Student: What surface of the target does this nanobody cover?

Tutor: It covers a mostly helical face of a bacterial polymerase nucleotidyl transferase domain-containing protein, where aromatic side chains lie between charged and polar ones. Every structure and binding outcome here is predicted rather than measured.

Student: Here is the target sequence: MTPLDQYSRIINDLCEKHKVKRLYAFGSVLTDKFSETSDIDFMVDFDSIDLQQYADNYFSLKFALEETLHRRVDLLEERALKNPFFKKAVEGQRRLIYGS

And here is the starting nanobody: EVQLVESGGGLVQPGGSLRLSCAASGFTFGRTIESWVRQAPGKGLEWIGRIDDEGTTKYNPSLKSLVTISRDNSKNTLYLQMNSLRAEDTATYYCAKWIFYDDDDGGFIVDLYWGQGTTVTVSS

Modelled complex:
Amino acid sequence: MTPLDQYSRIINDLCEKHKVKRLYAFGSVLTDKFSETSDIDFMVDFDSIDLQQYADNYFSLKFALEETLHRRVDLLEERALKNPFFKKAVEGQRRLIYGS
Amino acid sequence: EVQLVESGGGLVQPGGSLRLSCAASGFTFGRTIESWVRQAPGKGLEWIGRIDDEGTTKYNPSLKSLVTISRDNSKNTLYLQMNSLRAEDTATYYCAKWIFYDDDDGGFIVDLYWGQGTTVTVSS
């Protein structure tokens, strides 16, 4: 059970509203090191949308999650170009929050 | 490879105006969208607006009357003009730049870059 479980319904509604295909959590939120000052790390993949709407959906989702969770959210995109070592590490230690 | 540096922050009196700059370095190839975002002390991030590579803008409705986003392509610099500043506009202001590339497989790749922020304080 993670600190995110109590927000599951709200997070699901936000993901649907913002055309999210999949959302994962990773990092300290999944560990005993998570604290009141910790950021929450998410990784997102959006459904196919036009590029203008992509940026709008990204920021709208990021800020809505921060408002809901009352803390800074790092929202990383699965489609990001760089750092395959980091991407591989996250894939091994992430938890699916929304989608399939 | 792409670096964004904000400047122009500082102390300003209520009712005043200020123009922030975000100088981009590095070569970009692809479609782009640039945004301004701010964070007031003790608050979450707030989106201000964006401009695409064709100059089309969109603003946060609550800020639309106070801000104008523009860019100078010859200087590769993004601007945020703020007018009629109030104490509640005290914040750190960040620029962000999206770069979208077509993938050989018919999909797309996206990069997002952030600047370090520049601080604006509105106080008498």
């Amino acid at each position: 059970m993670t600190p995110l479980d109590q927000y599951s319904r709200i997070i699901n509604d936000l993901c649907e509203k913002h055309k999210v295909k999949r959302l994962y959590a990773f990092g300290s939120v999944l560990t005993d090191k998570f604290s009141e000052t910790s950021d929450i790390d998410f990784m997102v993949d959006f459904d196919s949308i036009d590029l203008q709407q992509y940026a709008d959906n990204y920021f709208s989702l990021k800020f809505a999650l921060e408002e809901t969770l009352h803390r800074r959210v790092d929202l990383l995109e699965e489609r990001a170009l760089k750092n395959p070592f980091f991407k591989k590490a996250v894939e091994g230690q992430r938890r699916l929050i929304y989608g399939s | 490879e792409v670096q964004l540096v904000e400047s122009g922050g500082g102390l300003v009196q209520p009712g005043g105006s200020l123009r922030l700059s975000c100088a981009a370095s590095g070569f970009t190839f692809g479609r782009t969208i640039e945004s301004w975002v701010r964070q007031a002390p003790g608050k979450g991030l707030e989106w201000i607006g964006r401009i695409d590579d064709e100059g089309t803008t969109k603003y946060n409705p609550s800020l639309k009357s106070l801000v104008t986003i523009s860019r100078d392509n010859s200087k590769n610099t993004l601007y945020l003009q703020m007018n009629s500043l109030r104490a509640e506009d005290t914040a750190t202001y960040y620029c962000a730049k999206w770069i979208f590339y077509d993938d050989d497989d018919g999909g797309f790749i996206v990069d997002l870059y952030w600047g370090q922020g520049t601080t604006v304080t509105v106080s008498s």

Numbering runs sequentially along each chain, without an antibody scheme. How do the two meet?

Tutor: The binder's CDR3 loop lies across target Y54, Y58 and their neighbours. CDR2 makes polar contacts with target Q52 and D56, while CDR1 and the framework help cover target L51, F59 and F63. Each design mutates the parent sequence, meaning the best binder so far.

Student: What does S35G+D111Y do? Binder S35 in CDR1 rests on target F59, and D111 in CDR3 grazes target A80 and K82.

Tutor: The design scores below the parent sequence and has no reliable pose. Glycine may remove support beside target F59, but either mutation could be responsible.

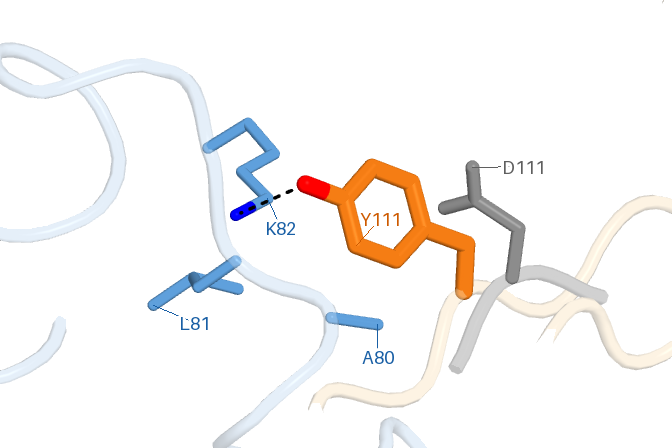
D111Y near target A80, L81 and K82, with the old side chain gray, the new one orange and target residues blue. The close-ups each come from a single predicted structure, whose polar contacts are dashed; the text follows the consensus of the predictions, so the two can differ.

Student: And W98L+F100V, both in CDR3? W98 spans target Y54, A55, Y58, F59 and E77, while F100 meets target L51 and Y54.

Tutor: Predicted affinity decreases sharply. The binder cannot be placed with confidence, but two smaller, branched side chains plausibly cover too little of this hydrophobic patch.

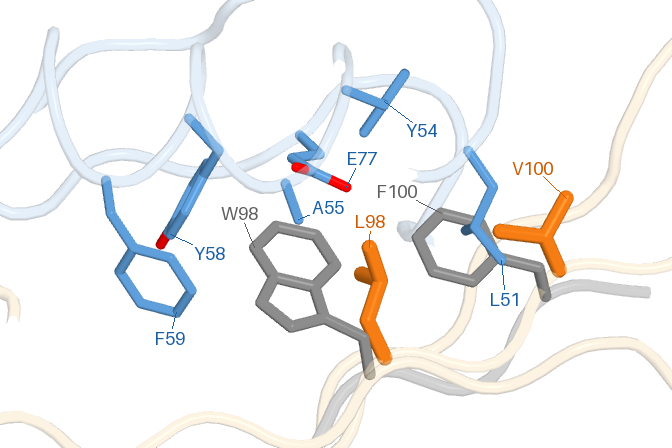
W98L+F100V beside target L51, Y54, Y58 and F59.

Student: How about K58V+A96R? Binder K58 in CDR2 forms a salt bridge with target D56, and A96, at the base of CDR3, just reaches target F59.

Tutor: This design is far less likely to bind, by the model, and its pose is uncertain. Losing a charge pair and pushing a long, charged side chain toward a nonpolar surface could both be costly.

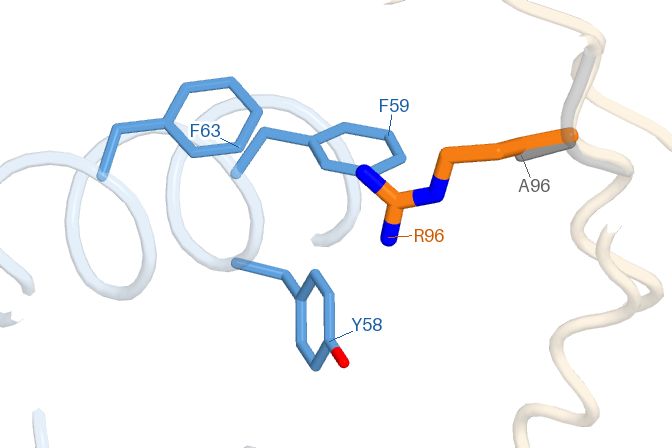
A96R overlaid on the parent's pose, with target Y58, F59 and F63.

Student: W98M+D111E changes the tryptophan on the target's aromatic patch and the aspartate near target K82. What happens?

Tutor: Predicted affinity increases, and this becomes the parent sequence. M98 keeps target Y54, A55, Y58 and F59, though not E77, and E111 forms a salt bridge with target K82. Binder A96 also settles against target F59, and I109 against target K82. Glutamate's reach or methionine's flexibility may help, but their effects are not separated.

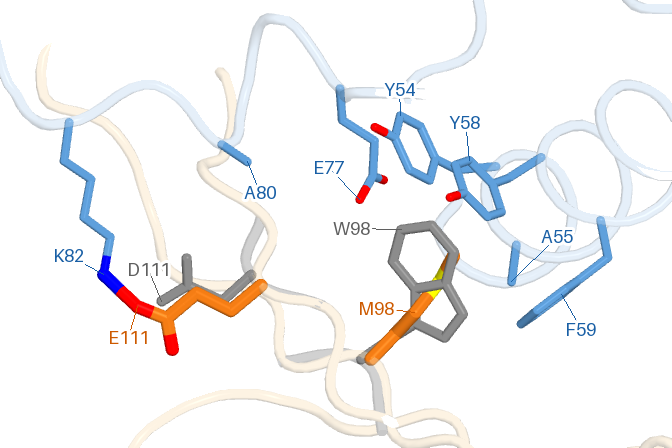
W98M+D111E among target Y54, Y58, F59 and K82.

Student: In this parent sequence, CDR3's F108 touches target L51, Y54 and R79. What about F108Y?

Tutor: It is predicted to impair binding severely. Y108 retains only target L51. Binder D103 gains a salt bridge with target R79, but V110 loses its packing there, and I109 leaves target K82. The added hydroxyl seems to suit this site poorly and shift the loop.

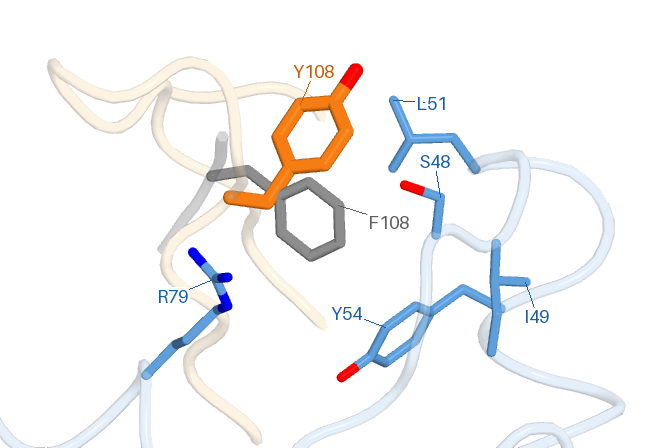
F108Y with target I49, L51, Y54 and R79.

Student: Next door, binder I109 leans on target K82. How does I109L fare?

Tutor: It scores above the parent sequence and is carried forward. L109 only brushes target R79, while framework W47 gains contact with target F59. The local contacts don't explain the gain, though moving the side chain's branch away from the backbone may let the loop sit more easily.

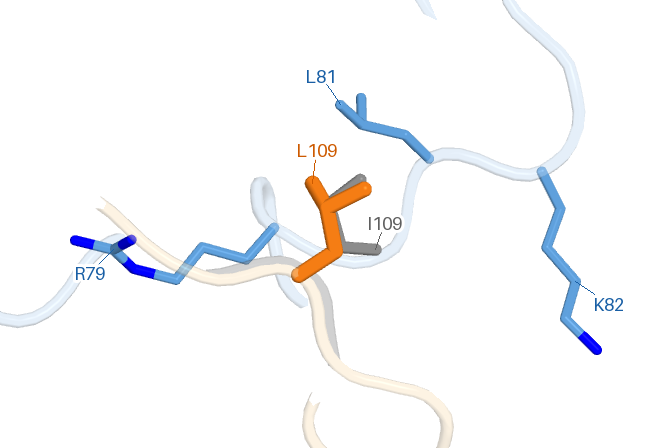
I109L near target R79, L81 and K82.

Student: What of I33V+M98F? I33 in CDR1 touches target L51, Q52 and A55, and M98 covers target Y54, A55, Y58 and F59.

Tutor: Predicted affinity is about unchanged, so the parent sequence stays. F98 meets the same residues as methionine, whereas V33 keeps only target A55. Binder F108 loses target L51, and V110 loses a backbone hydrogen bond to target R79. The mutations may each be neutral, or they may cancel.

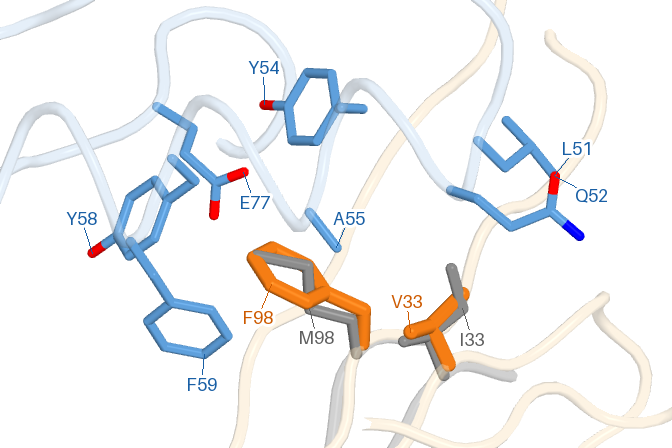
I33V+M98F beside target L51, Q52, Y54, A55, Y58 and F59.

Student: Binder F100 sits against target L51 and Y54. What does F100Y do?

Tutor: It is predicted to destabilize the complex greatly. Y100 keeps target L51 but loses Y54, and binder V110 stops packing against target R79, although W114 gains target K62. As at binder position 108, a hydroxyl may be hard to accommodate, since burying one without a partner costs energy.

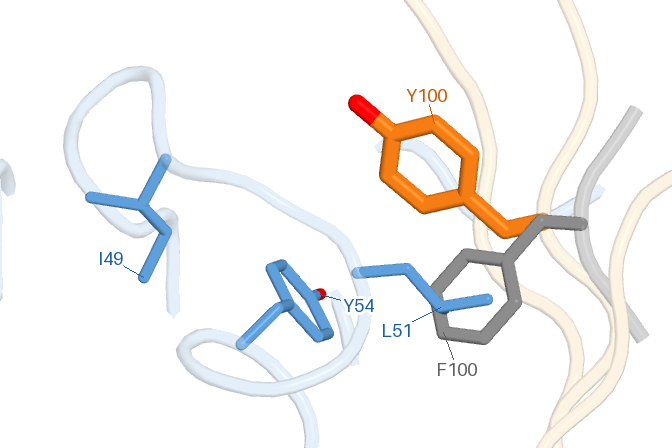
F100Y with target I49, L51 and Y54.

Student: And I33L+D52T? I33 lies against target L51, Q52 and A55, and binder D52 in CDR2 hydrogen-bonds to target Q52.

Tutor: The design scores far below the parent sequence, with no dependable pose. Threonine may fail to preserve the hydrogen bond, or leucine's shape may fit poorly.

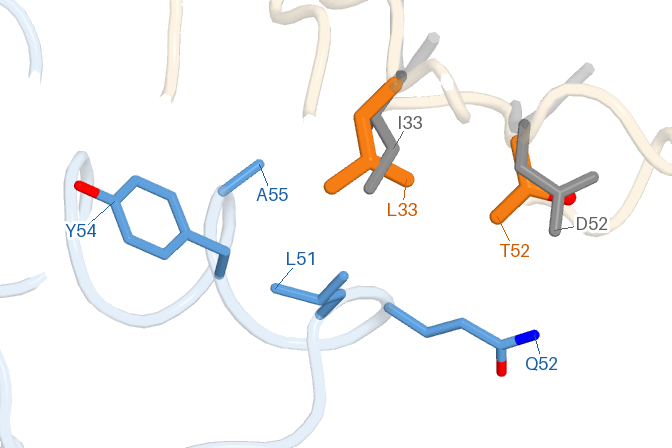
I33L+D52T near target L51, Q52, Y54 and A55.

Student: Binder A96 contacts target F59 in the parent sequence. How does A96W compare?

Tutor: Predicted affinity decreases. W96 reaches target K62 as well as F59, but binder W114 loses target F59 and M98 loses target Y54. The large ring apparently makes its contacts by displacing its neighbours.

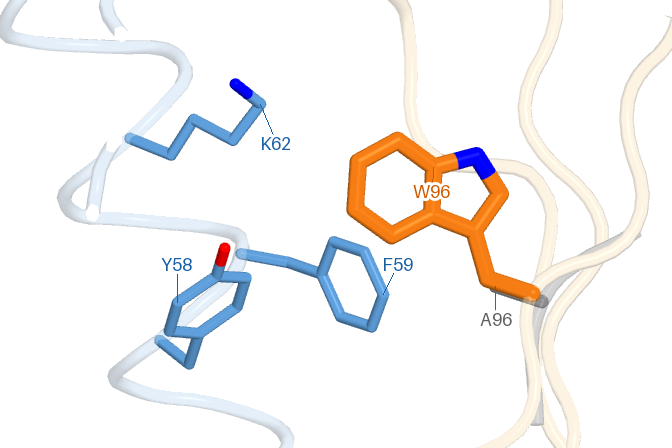
A96W beside target Y58, F59 and K62.

Student: What about L109Y+V110M in CDR3? L109 skims target R79, while V110 touches target Y54, E77 and R79 and shares a backbone hydrogen bond with that arginine.

Tutor: The pair is predicted to impair binding greatly. Y109 meets target R79 and A80, and M110 meets target Y54 and Y58, with a backbone hydrogen bond to E77. Neither M110 nor binder F108 now packs against target R79, which suggests an unfavorable shift of the loop.

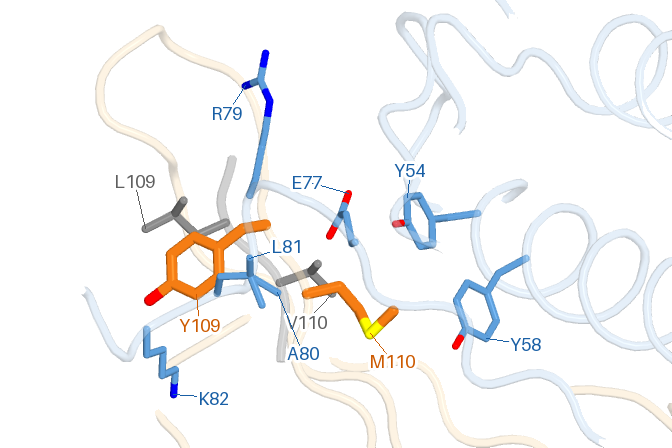
L109Y+V110M among target Y54, Y58, E77, R79 and A80.

Student: A96Y+V110M replaces that same valine, along with the alanine on target F59. How does it rank?

Tutor: It scores far below the parent sequence and yields no trustworthy pose. Crowding is a reasonable guess, since both side chains grow, but V110M is not isolated in either design.

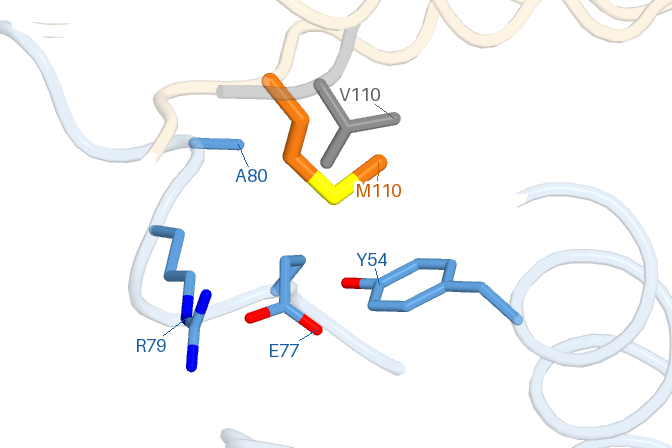
V110M with target Y54, E77, R79 and A80.

Student: And M98F+E111Q? M98 lies on target Y54, A55, Y58 and F59, and E111 has the salt bridge with target K82.

Tutor: This design is more likely to bind, by the model, and becomes the parent sequence. F98 keeps the same partners, Q111 only grazes target A80 and K82, and binder F108 loses target L51. So the salt bridge is dispensable here. Phenylalanine may suit the aromatic patch, but M98F brings no net gain alongside I33V, so it cannot take sole credit.

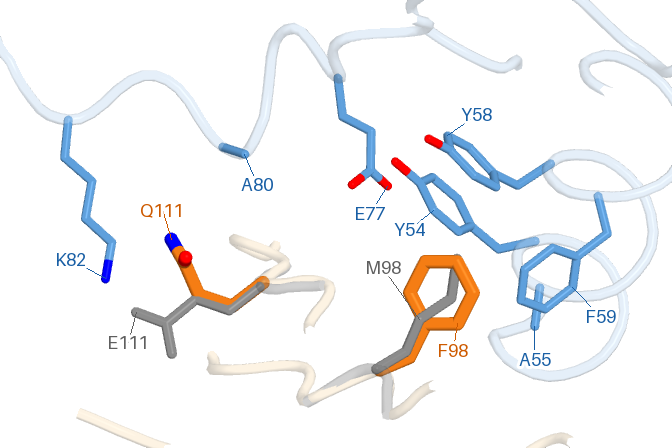
M98F+E111Q among target Y54, Y58, F59, A80 and K82.

Student: What does F98R+F108R do? F98 covers that patch, and F108 touches target Y54 and R79, with a backbone hydrogen bond to the latter.

Tutor: Predicted affinity decreases steeply, and no clear pose emerges. Both mutations put charge where nonpolar rings sit, and binder R108 might also repel target R79.

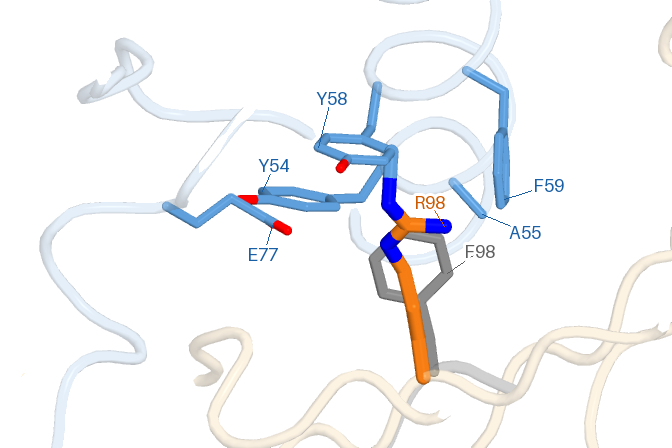
F98R beside target Y54, A55, Y58, F59 and E77.

Student: How about R31W+F98N? R31 in CDR1 rests on target L51, and F98 on the target's aromatic cluster.

Tutor: By the model, the design is much less likely to bind. Its placement is unresolved, but small, polar asparagine probably replaces the ring poorly. The effect of R31W alone remains unknown.

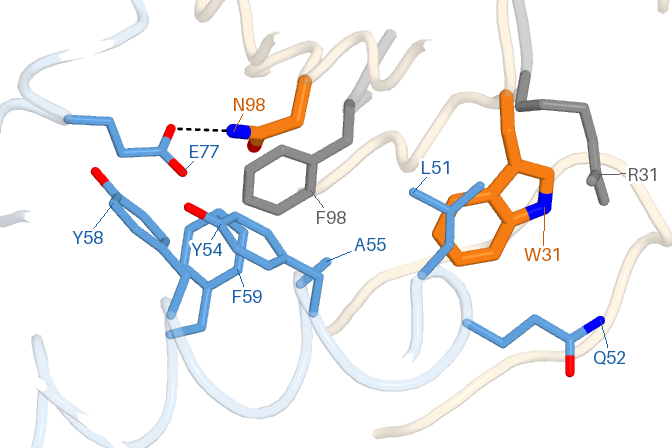
R31W+F98N near target L51, Q52, Y54, Y58 and F59.

Student: F98M+F100L restores methionine on that cluster and changes the ring touching target L51 and Y54. What follows?

Tutor: It scores far below the parent sequence. M98 gains target L51 but loses F59, and L100 keeps only target L51. Methionine serves in earlier parent sequences, so suspicion falls on F100L and its lost contact with target Y54, though this is an inference.

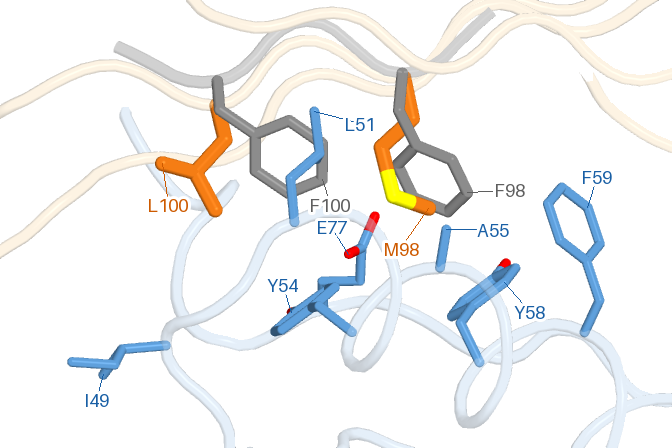
F98M+F100L with target L51, Y54, A55, Y58 and F59.

Student: And R50K+F108P? R50 in CDR2 touches target Q52 and forms a salt bridge with D56, while F108 engages target Y54 and R79.

Tutor: The pair is predicted to destabilize the complex severely, leaving no reliable pose. Lysine keeps the charge but changes reach and geometry, while proline removes the aromatic ring and constrains the backbone. Either could matter.

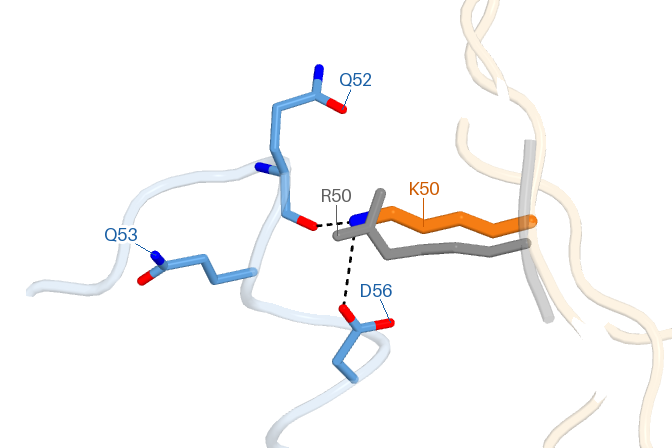
R50K near target Q52, Q53 and D56.

Student: What about F108Y+Q111Y? F108 has those same partners, and Q111 lightly touches target A80 and K82.

Tutor: Predicted affinity decreases greatly, and the binder's position is uncertain. F108Y is the likelier cause, given its large penalty alone in an earlier parent sequence, although Y111 may contribute.

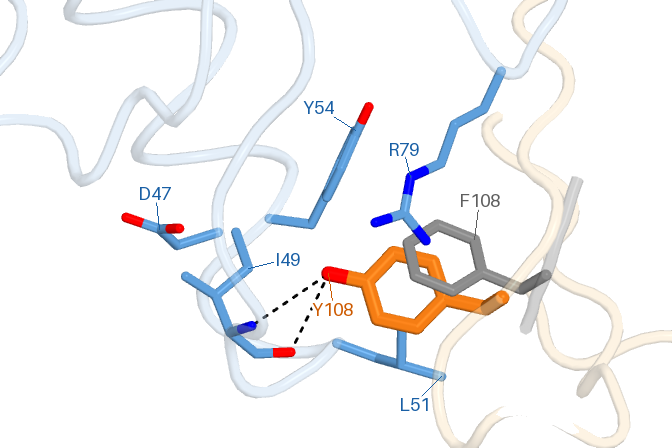
F108Y beside target D47, I49, L51, Y54 and R79.

Student: How does S35V+L109Y fare? S35 sits against target F59, and L109 is at the edge of target R79.

Tutor: It is predicted to impair binding markedly. V35 still meets target F59, and Y109 meets target K82. Binder V37 gains target F59 while A96 loses it, and I33 loses target L51. The larger side chains may disturb nearby packing, but these exchanges don't clearly explain so large a drop.

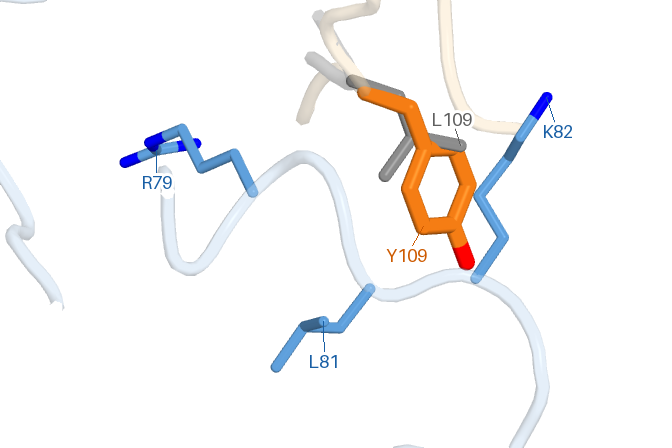
L109Y with target R79, L81 and K82.

Student: Which design ranks highest overall?

Tutor: It is the one produced by M98F+E111Q, which differs from the start by W98F+I109L+D111Q. It scores far above the start, and its predicted interface is moderately confident. Its sequence is: EVQLVESGGGLVQPGGSLRLSCAASGFTFGRTIESWVRQAPGKGLEWIGRIDDEGTTKYNPSLKSLVTISRDNSKNTLYLQMNSLRAEDTATYYCAKFIFYDDDDGGFLVQLYWGQGTTVTVSS

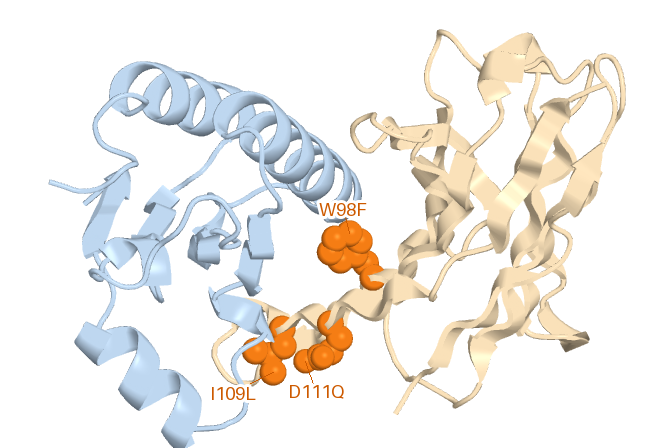
The whole final complex, with the target pale blue, the binder pale orange and the side chains of W98F+I109L+D111Q as orange spheres.

Student: So what does this target want from a binder?

Tutor: The predictions favor a hydrophobic CDR3 over target L51, Y54, A55, Y58 and F59. That means phenylalanine or methionine at binder position 98, phenylalanine at 100 and 108, and a compact valine at 110 beside target Y54 and R79. At the rim they favor leucine at binder position 109, and accept glutamate or glutamine at 111.

The best design also keeps small binder residues, S35 and A96, against target F59, with hydrophobic framework residues covering target F59 and F63. Binder I33 covers target A55, while R50, D52 and K58 supply polar partners for target Q52 and D56. Support for these is less direct, since most change only in pairs or not at all.

The predictions argue most clearly against tyrosine at binder positions 100 and 108 and tryptophan at 96. Paired mutations also caution against charged or strongly polar residues at 98, smaller side chains at 100, and disturbing CDR2's polar contacts.